The binder covers a surface of a Nocardia GDSL-type esterase/lipase family protein formed by the N-terminal strand, the C-terminal helix beside it and the neighbouring loops. The target sequence shown may be one domain of that protein. All structures and outcomes here are computed predictions, judged at the interface, rather than measurements.

Target: MRPQLAAVFVMGKIQRLRAGGCFPTVPLPPDQAEHIYSGVEAVNALLATRAVAHGATFVDVYPASIGHDACAPEDIRWSEGLFPNSPAQPLHANAVGHHNEALILIEAIRRNT

Starting binder, a 68-residue miniprotein: QDFADALSSVLDDDDEVYVYDDDDDDDDRDIVAVEFQLGDLTVRVYGPKDDDGEPDLDTAVVQVYRKQ

Co-folded model of the target and the binder:
Amino acid sequence: MRPQLAAVFVMGKIQRLRAGGCFPTVPLPPDQAEHIYSGVEAVNALLATRAVAHGATFVDVYPASIGHDACAPEDIRWSEGLFPNSPAQPLHANAVGHHNEALILIEAIRRNT
Amino acid sequence: QDFADALSSVLDDDDEVYVYDDDDDDDDRDIVAVEFQLGDLTVRVYGPKDDDGEPDLDTAVVQVYRKQ
């Protein structure tokens, strides 16, 4: 049995904070929150470009994540705030986030293989 | 563990999700993979180990193989 490589994908990042943040719910000053917001967008743009350069498909999870950043209510956020209510690291994807990333990845694989 | 559990929740009950560590002795990185089946495809998600023992999705690459 000899498996054949069919496709390569690069996972993008979900939104961690909305533009300007939500002080004091997530207690970052607006300029620091803006830096995180713009940084995630910049990294996603870089990853998308690198995926194309290497013949890989970029899995863009960011659009679906809008509205689910750390500023969102606990039951719908995909990223934790600075004081997480779960074992996830601050501003990292939580269990809800991983569930949605898995769904998006599986759909992308089905579409592109 | 969170991502492997997420995959198990969205896959068919008979599909298996494996998490395995690369035994590479390189001290700079522990590369970990989550592997699962999707029909006739084998999917591997690779990345540096995060604090939960799963691939760090911020740097993850996904490789998809088809059975011959």
């Amino acid at each position: 049995m000899r498996p054949q490589l069919a496709a390569v994908f690069v996972m993008g990042k979900i939104q961690r904070l909305r533009a300007g943040g939500c002080f004091p719910t997530v207690p970052l000053p607006p300029d620091q929150a803006e830096h995180i917001y713009s940084g995630v967008e910049a990294v996603n743009a870089l990853l998308a470009t690198r995926a194309v350069a290497h013949g890989a498909t970029f899995v863009d999870v960011y659009p679906a994540s809008i509205g689910h950043d750390a500023c969102a209510p606990e039951d719908i956020r995909w990223s934790e705030g600075l004081f997480p209510n779960s074992p996830a690291q601050p501003l990292h994807a939580n269990a809800v986030g991983h569930h949605n990333e898995a769904l998006i990845l599986i759909e992308a694989i089905r579409r592109n293989t | 563990q969170d991502f492997a559990d997420a995959l198990s929740s969205v896959l068919d009950d008979d599909d298996e999700v494996y998490v395995y560590d690369d035994d590479d002795d390189d001290d700079d990185r522990d590369i970990v993979a989550v592997e699962f089946q999707l029909g006739d495809l084998t999917v591997r998600v690779y990345g540096p180990k995060d604090d939960d023992g799963e691939p760090d999705l911020d740097t993850a690459v996904v490789q998809v193989y088809r059975k011959q």

At the start, the binder's fourth strand pairs with the target strand through backbone hydrogen bonds from Val62, Val64 and Arg66. Its first helix and its second and third strands lie against the target helix, while its loop residue Asp58 forms salt bridges with target Lys13 and Arg16. Each variant carries edits to the binder and is compared with the current lead, initially this design.

From what the model says, p.Leu11Thr/p.Asp58Arg likely diminishes binding. Binder loop position 11 only grazes target Ile106 with either side chain. Arg58 loses the salt bridges to target Lys13 and Arg16 and brings a positive charge to an already positive patch, which is the more plausible cause. The starting design remains the current lead.

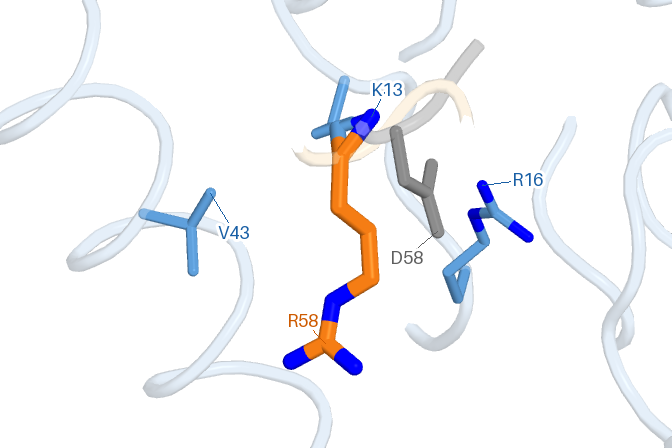
Edit p.Asp58Arg with target Lys13, Arg16 and Val43, the old side chain in gray, the new one in orange and target residues in blue. Here and below, any dashes link polar atoms that lie close in one sampled model; a bond that most other predictions lack is treated as absent in the text.

The pair p.Asp58Glu/p.Tyr65Trp has no appreciable effect on predicted binding. Glu58 keeps the salt bridge to target Arg16 and still rests against Lys13, though without the ionic pairing. On the fourth strand, Trp65 covers target Pro3, Gln4 and Leu5 as tyrosine does. Preserving the charge and the aromatic surface appears sufficient, and neither edit is kept.

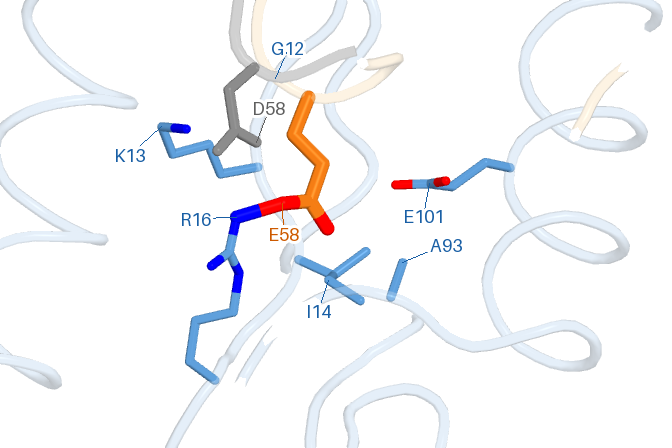
Edit p.Asp58Glu with target residues including Lys13, Arg16 and Glu101.

For the p.Phe36Leu/p.Val61Ala variant, the predicted affinity declines. Phe36, on the binder's second strand, lies against target Ile106, whereas leucine makes no lasting contact, and binder Leu38 also loses Ile106. Position 61 is marginal to the target strand before and after. Thinner hydrophobic cover on the target helix may be responsible, although binder Leu7 does reach Ile106. The variant is dropped.

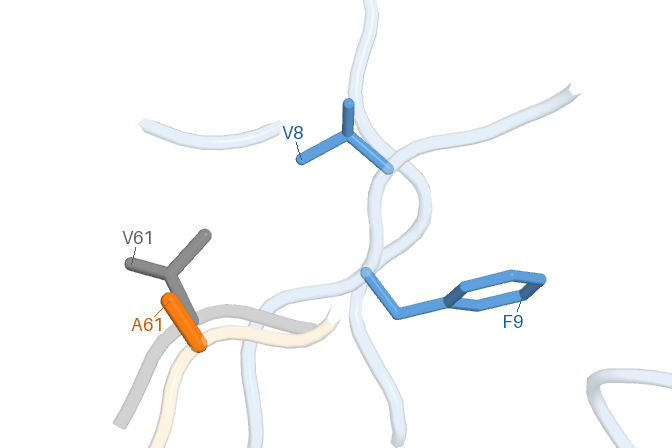
Edit p.Val61Ala with target Val8 and Phe9.

Carrying p.Leu38Val/p.Val61Ile, the binder is expected to bind the target much as before. The shorter Val38 keeps target Arg110 but gives up Ile106 and Ile109, and Ile61 stays peripheral. Binder Val10 picks up Ile106, perhaps compensating. The current lead is unchanged.

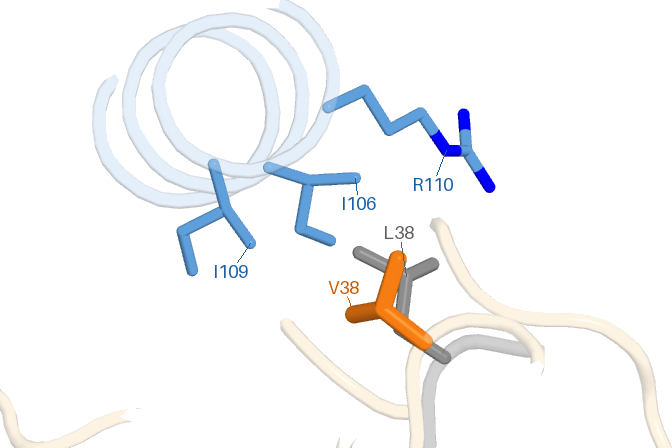
Edit p.Leu38Val with target Ile106, Ile109 and Arg110.

According to the model, p.Val43His/p.Arg66Met likely diminishes binding severely. In the current lead, Val43 on the third strand meets target Ile109, and Arg66 hydrogen-bonds to target Gln4 through the backbone. The variant cannot be placed reliably, so its contacts are unknown. Methionine could make the same backbone bond, which casts suspicion on the bulkier, polar histidine at a hydrophobic site. Both edits are discarded.

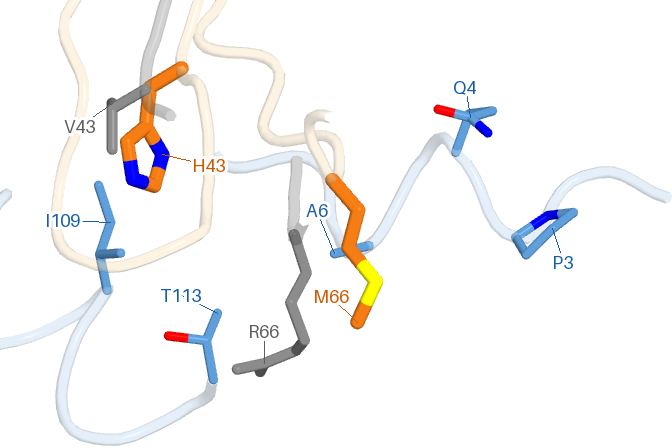
Edits p.Arg66Met and p.Val43His with target Pro3, Gln4, Ala6, Ile109 and Thr113.

The pair p.Leu57Lys/p.Val62Lys weakens predicted binding. Binder loop residue Leu57 originally touches target Glu101, and Val62 sits among target Phe9, Met11 and Leu105. Again the model finds no dependable arrangement of the complex. Burying a lysine charge in that nonpolar cluster would be costly, but this remains an inference. The current lead stands.

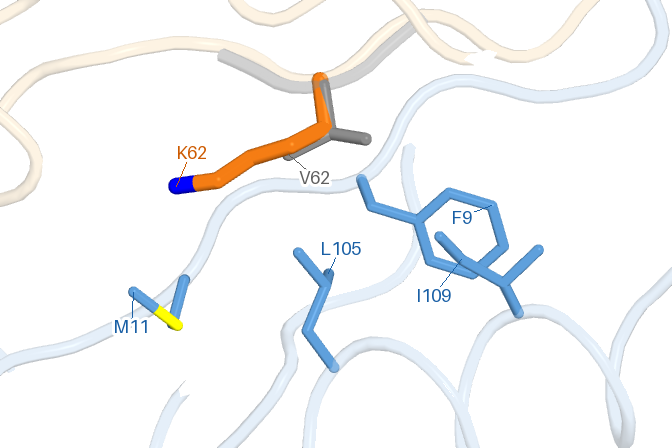
Edit p.Val62Lys with target Phe9, Met11, Leu105 and Ile109.

For the p.Phe3Gln/p.Ala60Leu variant, the computed affinity declines. Phe3, in the first helix, lies on target His98 and Ala102, and glutamine holds neither. Leu60 keeps alanine's contact with target Met11 and adds a backbone hydrogen bond to it. Loss of the aromatic ring plausibly outweighs that gain, and the variant is set aside.

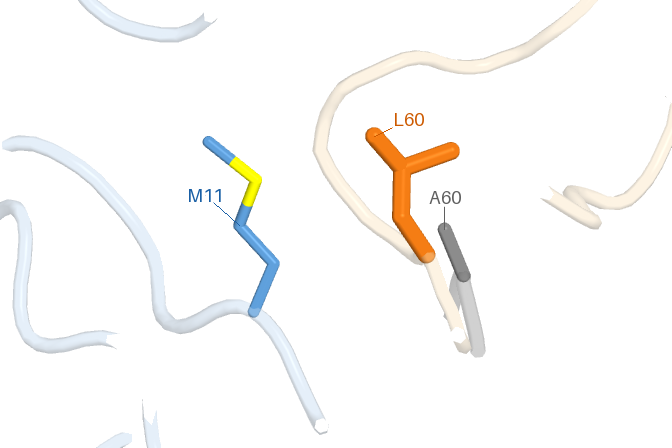
Edit p.Ala60Leu with target Met11.

With p.Phe3Trp/p.Val64Ile, the binder is predicted to bind the target about as readily as before. Trp3 retains target His98 but not Ala102. Ile64 reproduces valine's backbone bonds to target Ala6 and Ala7 and its packing against Ala7, Phe9 and Ile109, as suits another branched, strand-favoring residue. Neither edit is adopted.

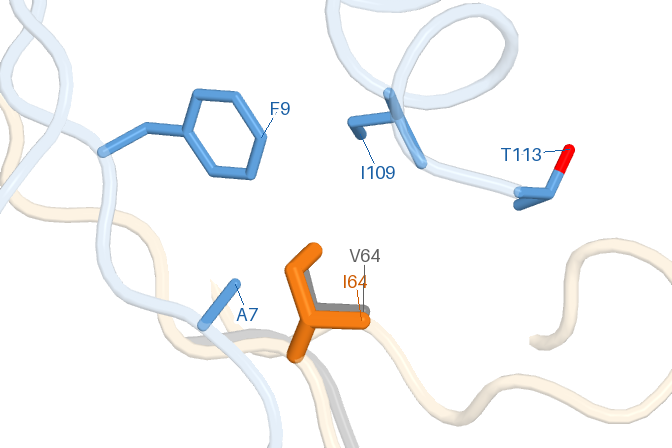
Edit p.Val64Ile with target Ala7, Phe9, Ile109 and Thr113.

From what the model says, p.Asp2Thr/p.Val10Leu likely enhances binding. Position 2 stays at the fringe, near target His98. In the binder's first helix, Val10 reaches only target Leu103, whereas Leu10 also meets His99, Ala102 and Ile106. A larger side chain may fill the space between the helices better, though removal of the charge at position 2 could contribute. This variant becomes the current lead.

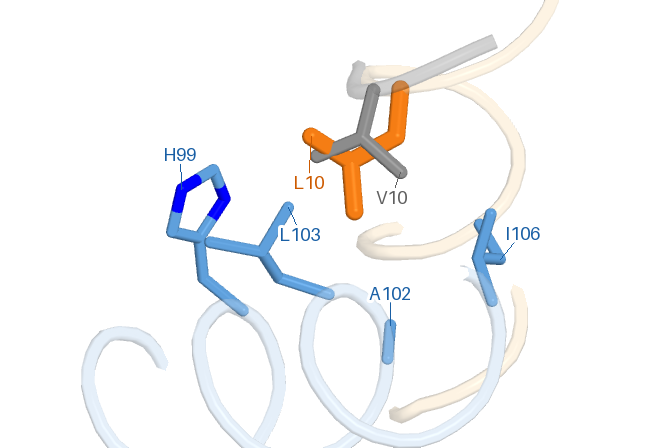
Edit p.Val10Leu with target His99, Ala102, Leu103 and Ile106.

The pair p.Thr2Ser/p.Tyr65Trp leaves predicted binding essentially unchanged. Serine, like threonine, only brushes target His98, and Trp65 again lies on target Pro3, Gln4 and Leu5. The larger ring finds no new partner, and the current lead is retained.

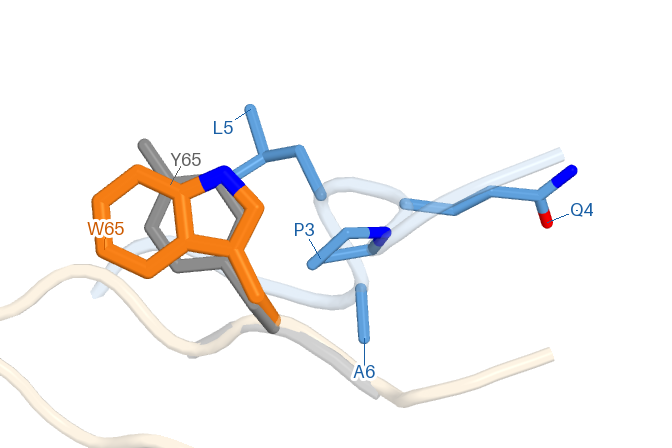
Edit p.Tyr65Trp with target Pro3, Gln4, Leu5 and Ala6.

For the p.Leu38Met/p.Asp51Gly variant, the modelled affinity holds steady. Flexible, nonpolar Met38 preserves leucine's contacts with target Ile106, Ile109 and Arg110. Binder loop residue Asp51 bonds to target Gln89 in the starting design but has no persistent contact in the current lead, so glycine removes little. The edits are not kept.

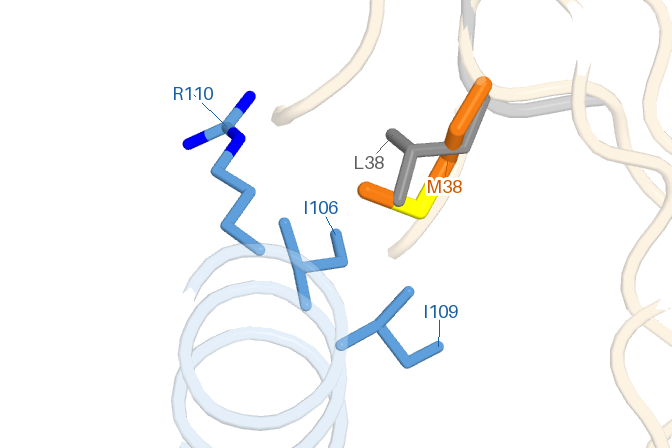
Edit p.Leu38Met with target Ile106, Ile109 and Arg110.

Carrying p.Ala6Ser/p.Leu10His, the binder is expected to bind the target much as before. In the first helix, Ser6 keeps target His99 but loses His98, and His10 retains only target Leu103. The contacts do not explain why this costs so little, and they caution against treating leucine's wider reach as essential. The current lead keeps Ala6 and Leu10.

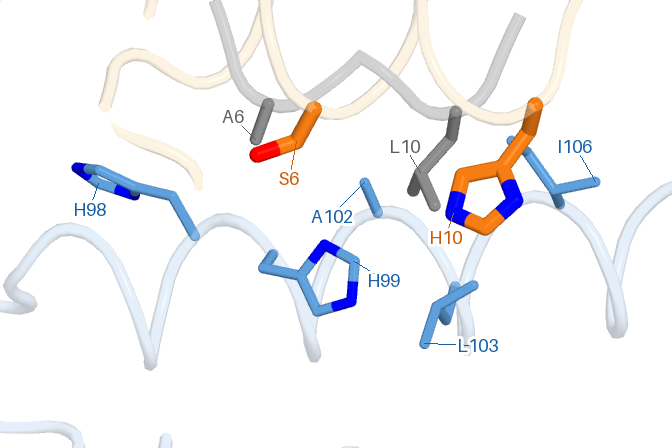
Edits p.Leu10His and p.Ala6Ser with target His98, His99, Ala102, Leu103 and Ile106.

According to the model, p.Phe3Trp/p.Thr59Pro likely enhances binding. Trp3 extends beyond phenylalanine's contacts to target Met11, Glu101 and Leu105, and hydrogen-bonds to His98 and Glu101. Pro59 settles against target Gly12, Lys13 and Leu47, where threonine has no stable contact, and binder Asp58 gains hydrogen bonds to target Lys13 and Ile14. Since tryptophan brings no gain in its earlier pairing, proline may be shaping the loop favorably, alone or together with it. Both edits enter the current lead.

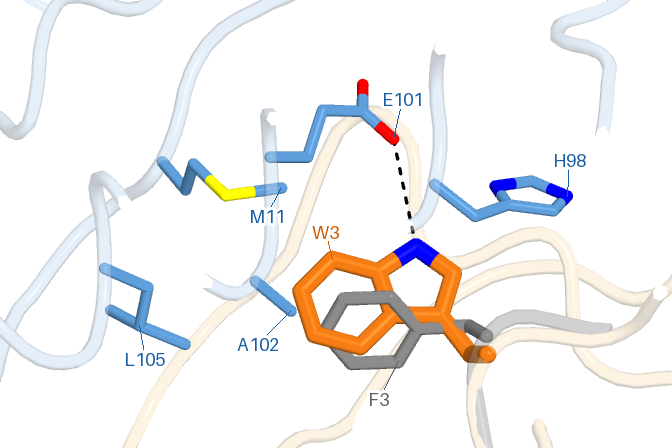
Edit p.Phe3Trp with target Met11, His98, Glu101, Ala102 and Leu105.

The pair p.Leu38Phe/p.Leu41Ile weakens predicted binding. Phe38 loses hold of target Ile106, Ile109 and Arg110, while Ile41 on the third strand gives up faint contacts with target Ile109 and Thr113. Binder Trp3 also loses its hydrogen bonds. Because valine and methionine are tolerated at position 38, the rigid ring may fit poorly and shift the interface. Neither edit is carried forward.

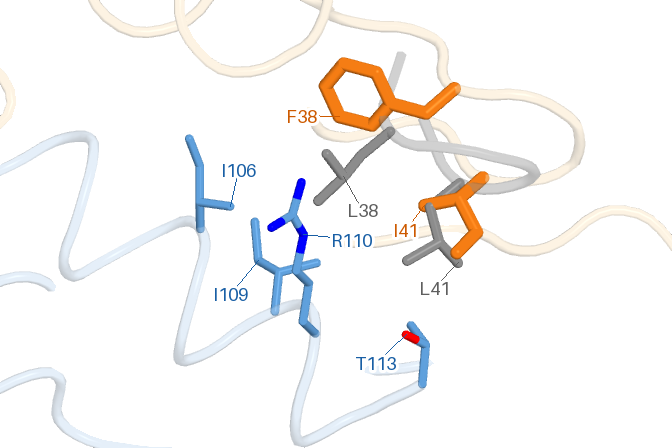
Edits p.Leu38Phe and p.Leu41Ile with target Ile106, Ile109, Arg110 and Thr113.

For the p.Trp3Phe/p.Asp50Tyr variant, the predicted affinity improves. Phe3 forgoes tryptophan's hydrogen bonds but still covers target His98, Glu101 and Ala102. In a binder loop, Asp50 makes no regular contact, whereas Tyr50 lies against target Gln89, His92 and His98, and nearby Asp56 gains a hydrogen bond to His98. The tyrosine ring plausibly recruits an underused patch. This variant is the new current lead.

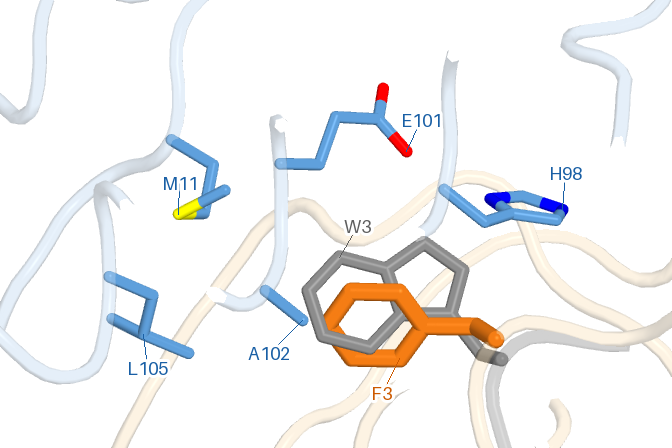
Edit p.Trp3Phe with target Met11, His98, Glu101, Ala102 and Leu105.

With p.Phe3Met/p.Asp56Tyr, the binder is predicted to bind the target far less readily. Met3 only skims target His98. Tyr56 touches target His92 and His98 but lacks aspartate's hydrogen bonds to them. The surrounding loop also rearranges: binder Asp58 loses its salt bridge to target Lys13, and Pro59 leaves target Met11 and Glu101. Either edit could drive the loss, and both are rejected.

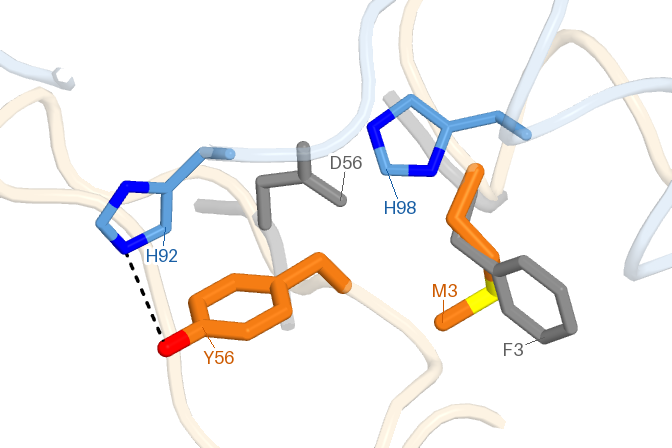
Edits p.Asp56Tyr and p.Phe3Met with target His92 and His98, the previous binder superimposed on the new pose.

From what the model says, p.Gln1Met/p.Leu57Met likely enhances binding. At the binder's N-terminus, Met1 rests on target Ala95 as glutamine does, and loop residue Met57, like leucine, only grazes target His98. The unchanged contacts offer no explanation for the gain. Both methionines join the current lead.

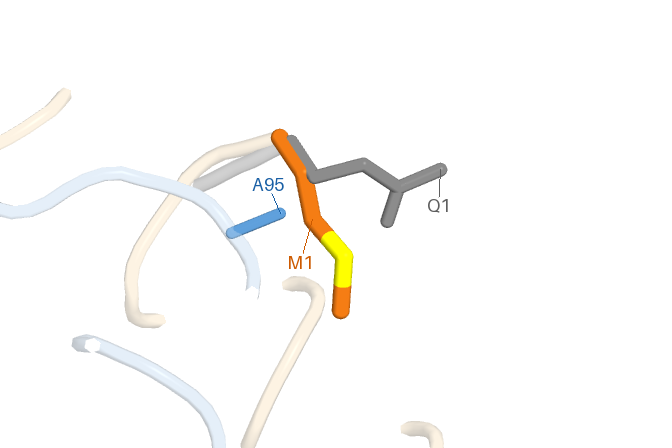
Edit p.Gln1Met with target Ala95.

The pair p.Asp14Leu/p.Pro48Glu greatly weakens predicted binding. Binder loop position 14 has no consistent target contact in either form, and Glu48 loses only proline's light touch on target Gln89. However, binder Tyr50 loses a hydrogen bond to the backbone of target Ala93, and Asp56 leaves target His98 while pairing with Arg16. Pro48, on the third strand, may help position the following loop, though the edits are not tested separately. The current lead is kept.

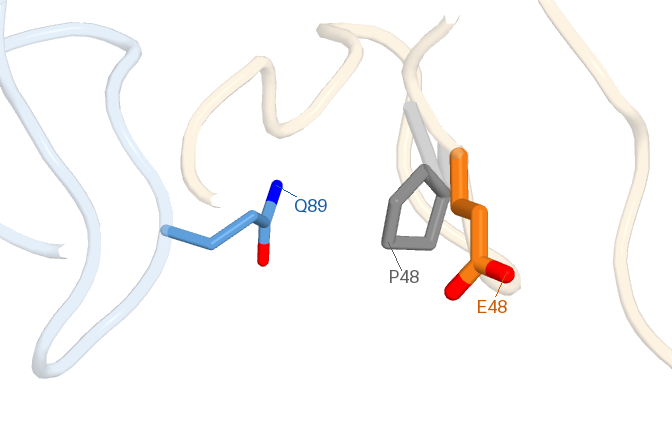
Edit p.Pro48Glu with target Gln89.

The best design overall carries p.Gln1Met/p.Asp2Thr/p.Val10Leu/p.Asp50Tyr/p.Leu57Met/p.Thr59Pro, with position 3 back at its original phenylalanine. It is predicted to bind far better than the starting design, and its interface is modelled with confidence.

Final sequence: MTFADALSSLLDDDDEVYVYDDDDDDDDRDIVAVEFQLGDLTVRVYGPKYDDGEPDMDPAVVQVYRKQ

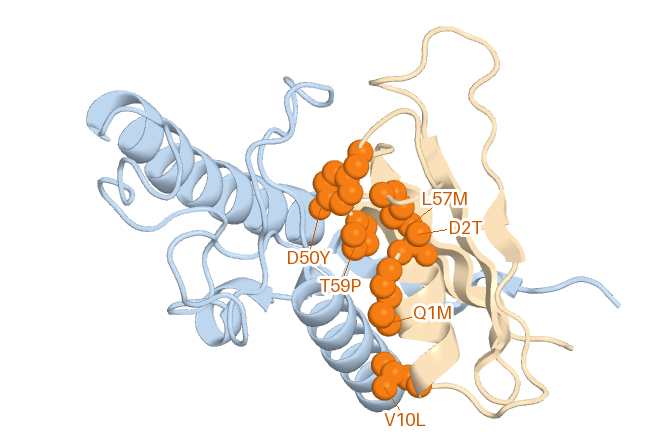
The whole final complex, with the target in pale blue, the binder in pale orange and side chains that differ from the start as orange spheres.

Against this target, the predictions favor a binder strand that pairs with the target's N-terminal strand through the backbone at positions 60, 62, 64 and 66. The favored side chains are valine at 62 against target Phe9, Met11 and Leu105, valine or isoleucine at 64, and tyrosine or tryptophan at 65. Along the target helix, they favor an aromatic ring at binder position 3 near His98 and Ala102, leucine at 10 (though histidine is tolerated), an aliphatic residue or methionine at 38, and valine at 43 against Ile109.

In the binder's loops, the predictions favor tyrosine at 50 beside target Gln89 and His92, aspartate at 56 for His98, an acidic residue at 58 for Lys13 and Arg16, and proline at 59. They point away from a positive charge at 58 or 62, histidine at 43, phenylalanine at 38 and nonaromatic residues at 3, and from replacing binder Phe36, Pro48 or Asp56. Because every variant combines two edits, each of these preferences for a single position is an inference.